# Mutating an antibody against a STAS/SEC14 domain-containing protein

The target was a STAS/SEC14 domain-containing protein from Gammaproteobacteria, possibly a single domain of it. Its binding site combined helical surfaces with adjoining loops.

Target sequence: MSYTFKLDSGDGIIEVVYSDIVTYEQRMQAIKEGLVLLQNKPSPKILINLVAAKIHIFPLEKVTLAQYISEQHALIKAKTAFLIRCEQTEREEIDSAVLRSDEFISQVFYSRSKAIQWLNET

The binder was an antibody Fv with a heavy chain (HC) and a light chain (LC), each numbered sequentially.

Starting design: VH: QITLKESGPTLVKPTQTLTLTCTFSGFSLDDDFYEVSWIRQPPGKALEWLALIHSSDLTSNNPSLKSRLTVTKDTSKNQVVLTMTNMDPVDTATYYCARRDSEYSGFYWGQGTLVTVSS VL: DIQMTQSPSSLSTSVGDRVTITCRASQGIYNDLAWYQQKPGKAPKLLIYEASNLYSGVASRFSGSGSGTDFTFTISSLQPEDVATYFCQQLGYTTLTFGQGTKLEIK

Folding the sequences together gives this model.
């Protein structure tokens, strides 16, 4: 609907592509589906593609979403790149809890090729 | 067309508990992706946000009043309810309910109800 | 808690004049700001949402701008029916806050 998974890259990157208006329910559902895909992966590589997305998530929903993410061991172990447009509102349009936490390996990119390069670094 | 109507007592004695009800038409509280707020305005003064309830039953209260405020919803009656304890004459105000939807527009307001706290 | 400081607190000006009202947040709220008009005895009416978007059915002489902490509301040419009190509101956090209001009058 407002998101799709791309798993067909040869480098083991799980890409989540969000498009159009993205709500809390869609974000939560995408995370739950992604967690199934991460089972049995010791060092997952995730690309969150927000280039075509407009995030409509209430502040209370952002808090609940951040809490849920922080409880997911598989996401803490993952290397996560966020791909955004340079004109997007910085931290309010992405998972600020993930970006500000020492627990997560994450970084923001404006270039898809640089995001993929970073995800593939050892 | 969405409408909101506040109802409840217009006169409350000090120390009593105020209960106000917001009734919705043209919108169902069984829907997702909304917040309903309560706001008050003392006569001639600024608006003060009191509390909200999210469509998932999560709530948030004004920190300066939080121990006095409870917001609940009754989806079968299509109503949101504010309870405010230990009323005082300084709490005399017009009380509004307002709705915010997933388009992140500002508030869509009810007409308001004046509550006077007096012995 | 986010403080919203609105300026000026009152304004008296002439029909046809440009009106400018400012609102400052004590910390960043991105574009999560609304502007309301309130006439005596009436509920507030939404004019501008997301700092700069004109709400449906609102006259084009009203506009908003800004992001982060500093926001501006403008009436390009004041009309007699614009006599009201104007409020800003932040909607970017789990607690919501209004500015103290600007009373607009025609001299």
């Amino acid at each position: 609907m407002s998101y799709t998974f791309k798993l067909d890259s040869g480098d083991g990157i799980i890409e989540v592509v969000y498009s159009d208006i993205v709500t809390y329910e869609q974000r939560m559902q995408a995370i739950k589906e992604g967690l199934v895909l991460l089972q049995n992966k010791p060092s997952p590589k995730i690309l969150i593609n927000l280039v075509a997305a407009k995030i409509h998530i209430f502040p209370l929903e952002k808090v609940t979403l951040a809490q849920y993410i922080s409880e997911q061991h598989a996401l803490i172990k993952a290397k996560t790149a966020f791909l955004i447009r340079c004109e997007q509102t910085e931290r309010e349009e992405i998972d600020s809890a993930v970006l500000r936490s020492d627990e997560f390996i994450s970084q923001v990119f404006y270039s898809r090729s640089k995001a993929i390069q970073w995800l593939n670094e050892t | 067309q969405i409408t909101l109507k506040e109802s409840g007592p217009t006169l409350v004695k000090p120390t009593q508990t105020l209960t106000l009800t917001c009734t919705f038409s043209g919108f169902s509280l069984d829907d997702d992706f909304y917040e309903v707020s309560w706001i008050r305005q003392p006569p001639g003064k600024a608006l003060e946000w009191l509390a909200l309830i999210h469509s998932s039953d999560l709530t948030s209260n004004n920190p300066s009043l939080k121990s006095r405020l409870t917001v609940t919803k009754d989806t079968s009656k299509n109503q949101v309810v504010l309870t405010m304890t230990n009323m005082d004459p300084v709490d005399t105000a017009t009380y509004y309910c307002a709705r915010r939807d997933s388009e992140y527009s500002g508030f869509y307001w009810g007409q308001g109800t004046l509550v006077t706290v007096s012995s | 808690d986010i403080q919203m400081t609105q300026s000026p607190s009152s304004l008296s000006t002439s029909v046809g004049d440009r009106v400018t009202i400012t609102c400052r947040a004590s910390q960043g709220i991105y574009n999560d700001l609304a502007w309301y008009q309130q006439k005596p005895g009436k509920a507030p009416k939404l004019l501008i949402y997301e700092a700069s978007n004109l709400y449906s059915g609102v006259a084009s002489r009203f506009s908003g701008s800004g992001s982060g902490t500093d926001f501006t509301f403008t009436i390009s040419s004041l009309q007699p029916e614009d006599v009201a009190t104007y409020f800003c509101q932040q909607l970017g956090y789990t607690t919501l806050t209004f500015g103290q209001g600007t009373k607009l009058e025609i001299k």

Every structure and binding change described here was predicted by a computational model, not observed.

Initially, HC E35, H54, R100 and Y104 surrounded target F58. HC F33 lay against target T23 and E25, while LC T94 met target P59 and L60.

## HC E35V / LC Y93F

The first candidate, HC E35V / LC Y93F, was far less likely to bind than the start, by the model. HC E35 had rested against target F58, and LC Y93 had grazed target P59. The mutant could not be placed reliably, leaving the cause unclear. The start remained the reference, the best design so far.

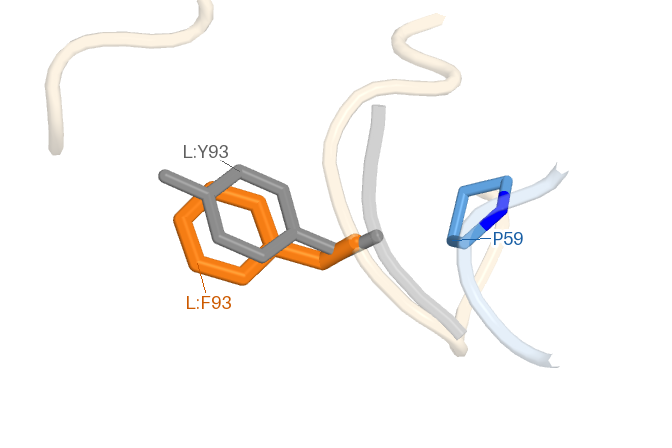
LC Y93F near target P59, overlaid on the earlier pose, with the old side chain gray, the new one orange and the target blue. In every panel, a dashed line is a polar contact in that particular model; some don't hold up in repeat predictions, and the text doesn't count them.

## HC F33K

HC F33K outperformed the start in silico and became the reference. Phenylalanine had leaned on target T23 and E25, whereas lysine formed salt bridges with target E25 and E61 and lay against F58. A flexible, positive side chain probably suited this acidic patch better than an uncharged ring.

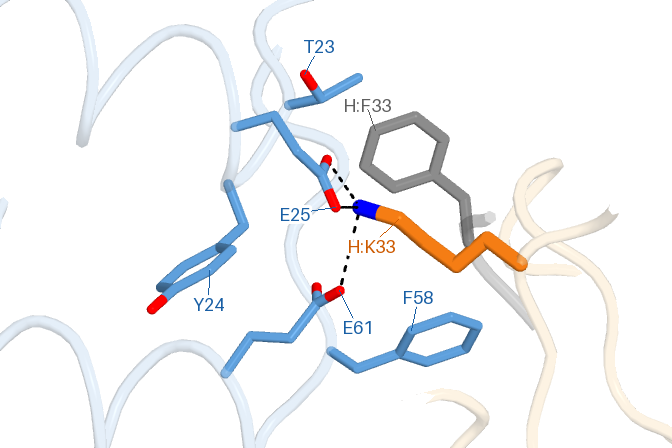
HC F33K with target T23, Y24, E25, F58 and E61.

## HC E35V / HC H54I

With HC E35V / HC H54I, the design underperformed badly in silico and was dropped. Both original residues had contacted target F58, and the histidine had hydrogen-bonded to target E61. Isoleucine's side chain cannot make that bond, but without a dependable structure neither mutation could be singled out.

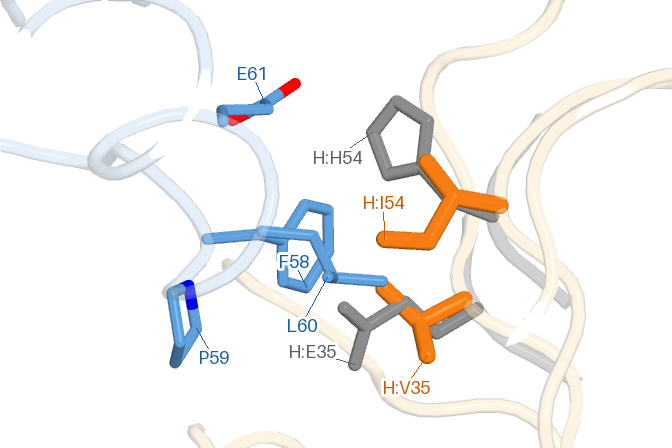
HC E35V / HC H54I on the earlier pose, beside target F58 through E61.

## HC R100Y / LC Y93F

The model judged HC R100Y / LC Y93F less likely to bind, so the reference stood. HC Y100 kept arginine's contact with target F58 and added P59, while LC residue 93 went from grazing target P59 to lying against target R100. The binder shifted: HC E35 gained a hydrogen bond to the target L60 backbone, but HC H54 lost target F58 and LC T94 lost target P59. The new contacts apparently did not repay the rearrangement.

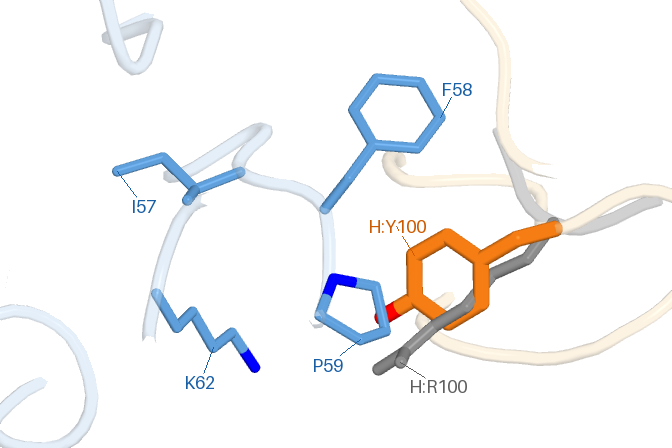
HC R100Y with target I57, F58, P59 and K62, the old binder overlaid on the new pose.

## HC E35D / HC D101S

HC E35D / HC D101S underperformed by a wide margin in silico and was discarded. HC E35 had pressed against target F58, which HC D101 had only brushed. Aspartate keeps glutamate's charge with less reach, so length may have mattered, although the second mutation and an uncertain pose left that unproven.

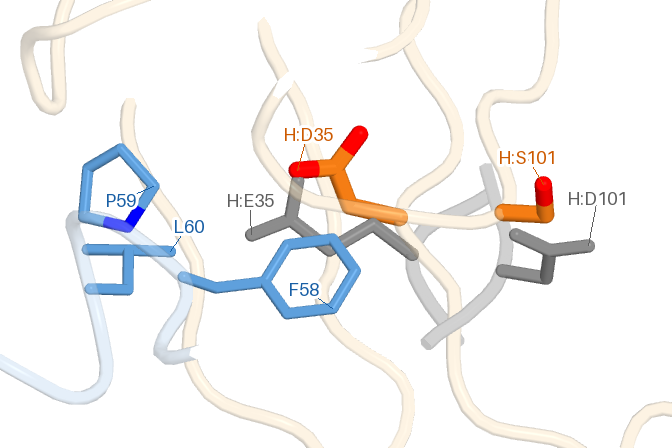
HC E35D / HC D101S near target F58, P59 and L60.

## HC E103R

HC E103R was about as likely to bind as the reference, by the model, and was not retained. Glutamate had skimmed target H56; arginine lay along H56, I57 and F58, and HC Y104 gained a hydrogen bond to the target I55 backbone. Repulsion from nearby target K62 and R91 may have cancelled these gains.

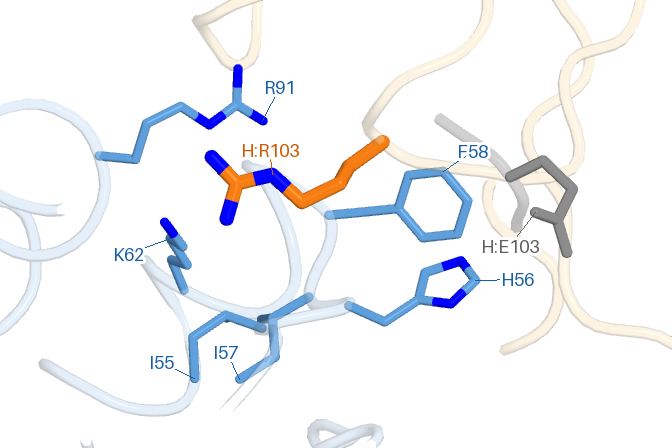
HC E103R with target H56, I57, F58, K62 and R91, the old binder overlaid on the new pose.

## HC R100Q / LC Y93A

By the model, binding became much less likely with HC R100Q / LC Y93A, which was set aside. The mutations shortened side chains that had contacted target F58 and, faintly, P59. Weaker cover of F58 was one possible cause, but no trustworthy complex emerged to check it.

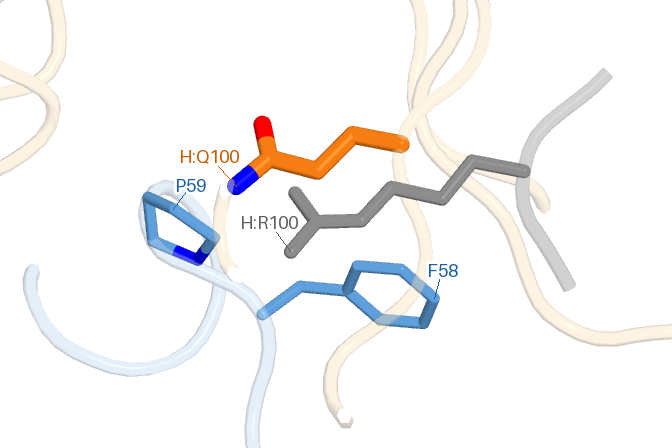
HC R100Q beside target F58 and P59.

## HC Y104W

HC Y104W performed on a par with the reference in silico and was not adopted. Tyrosine had contacted target F58, and the larger tryptophan reached H56 and I57 too. The contacts did not explain why broader coverage brought no benefit.

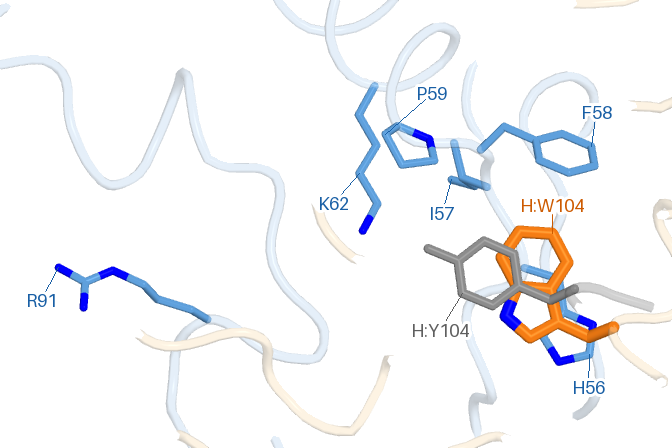
HC Y104W with target H56, I57, F58 and their neighbours.

## HC K33F / LC G92D

The candidate carrying HC K33F / LC G92D underperformed in silico, leaving the reference unchanged. Restoring phenylalanine removed the charge that had paired with target E25 and E61, while aspartate replaced a glycine at the edge of target P59. The pose was unresolved, but lost salt bridges would fit the earlier HC F33K result.

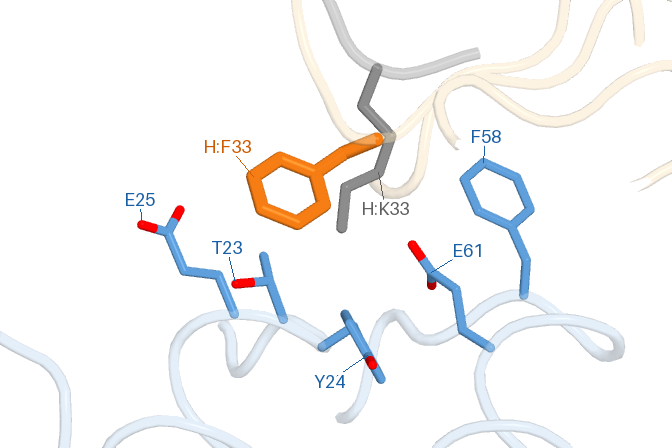
HC K33F with target T23, Y24, E25, F58 and E61.

## HC Y34R / LC Y93V

HC Y34R / LC Y93V was less likely to bind, by the model, and was abandoned. The tyrosines had made only glancing contact with target F58 and P59, respectively. They may have supported the antibody's loops, though the mutant gave no reliable structure to show it.

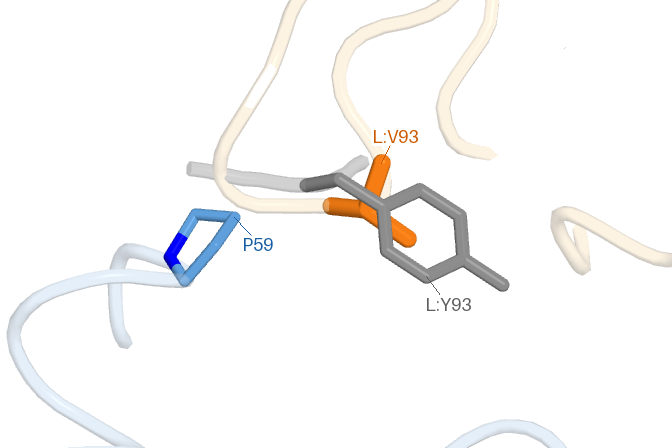
LC Y93V beside target P59.

## HC E35L / HC H54F

In silico, HC E35L / HC H54F greatly underperformed and was rejected. Hydrophobic side chains replaced polar ones beside target F58, removing the group that had hydrogen-bonded to target E61. No convincing pose was found, but the result suggested that an aromatic target residue need not favor greasier surroundings.

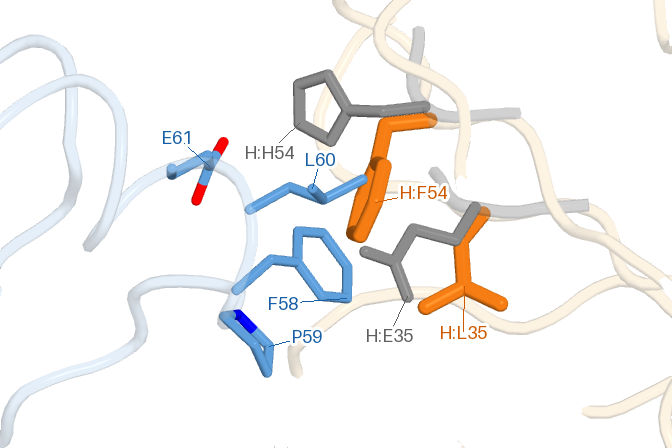
HC E35L / HC H54F on the earlier pose, beside target F58 through E61.

## HC H54T / LC T94V

The model rated HC H54T / LC T94V more likely to bind, making it the reference. The smaller HC T54 gave up target F58 and the hydrogen bond to E61, only skirting L60 and E61. HC S56 took over bonding to target E61 and, with HC L58, met target Y24. LC V94 kept target L60 and exchanged P59 for V63, a nonpolar setting plausibly suited to valine. Either mutation could have driven the gain.

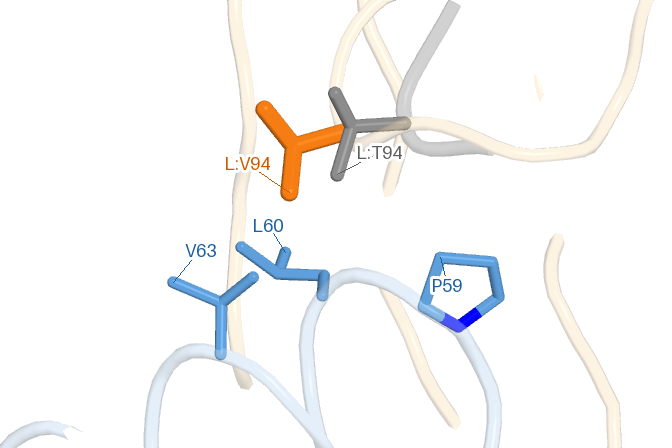
LC T94V with target P59, L60 and V63.

## HC S60A / HC E103R

HC S60A / HC E103R outperformed the reference in silico and replaced it. Alanine settled against target L60, which serine had hardly reached. HC residue 103 moved from target H56 to I57 and F58, near the like-charged K62. Meanwhile, HC S102 lost target H56, and LC V94 traded target V63 for P59. HC E103R alone had been neutral, hinting that alanine's nonpolar contact helped, but that test had used a different reference.

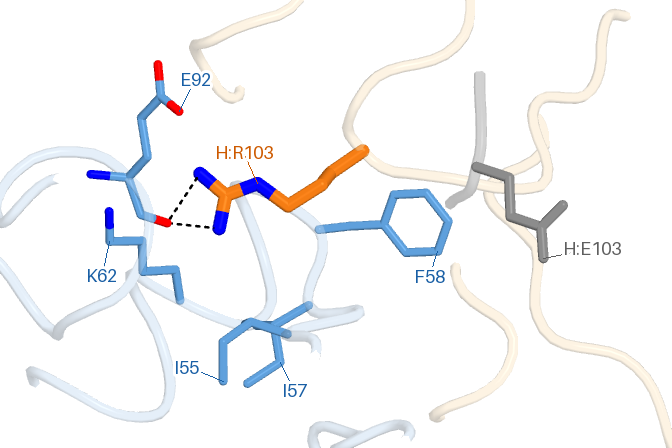
HC E103R with target I57, F58, K62 and E92, the old binder overlaid on the new pose.

## HC S56R / HC A60V

HC S56R / HC A60V made binding far less likely, by the model, and was not kept. Serine had touched target Y24 and hydrogen-bonded to E61, while alanine had sat against target L60. Both replacements were bulkier, so crowding was plausible, although the complex could not be modelled with confidence.

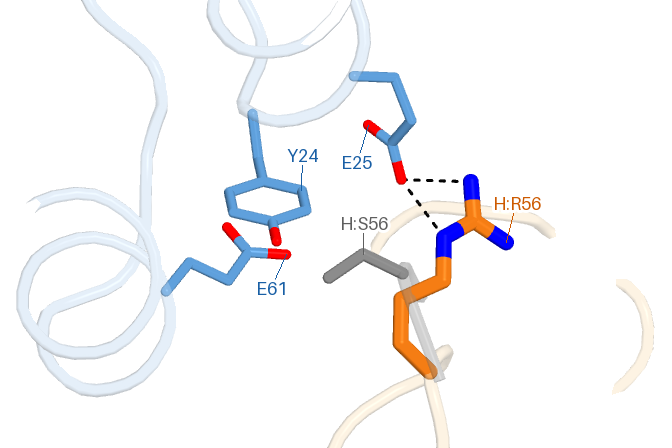
HC S56R near target Y24, E25 and E61.

## The final design

The best design carried HC F33K / HC H54T / HC S60A / HC E103R / LC T94V. It far outperformed the start in silico, and its interface was predicted with moderate confidence.

Final design: VH: QITLKESGPTLVKPTQTLTLTCTFSGFSLDDDKYEVSWIRQPPGKALEWLALITSSDLTANNPSLKSRLTVTKDTSKNQVVLTMTNMDPVDTATYYCARRDSRYSGFYWGQGTLVTVSS VL: DIQMTQSPSSLSTSVGDRVTITCRASQGIYNDLAWYQQKPGKAPKLLIYEASNLYSGVASRFSGSGSGTDFTFTISSLQPEDVATYFCQQLGYVTLTFGQGTKLEIK

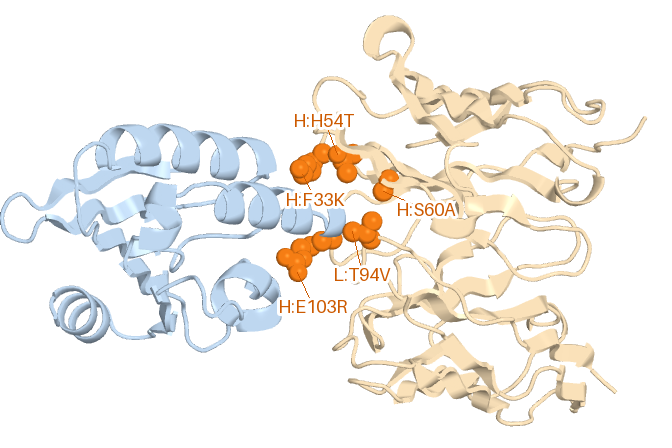
The final complex, with the target pale blue, the binder pale orange and the mutated side chains as orange spheres.

## What this target wanted from a binder

The predictions most clearly favored lysine at HC 33, paired with target E25 and E61. Around target F58 they favored keeping HC E35 and R100: every candidate altering either fared worse, though always with a second mutation. Target L60 appeared to suit nonpolar partners, namely HC L52, L58 and A60 and LC V94. Near target E61, the favored arrangement used small polar residues, HC T54 and S56.

The predictions argued against enlarging HC 56 and 60 together, making HC 35 and 54 hydrophobic, or replacing LC Y93, though these too were tested only in pairs. Extra contact along target H56 to F58 offered no predicted advantage by itself.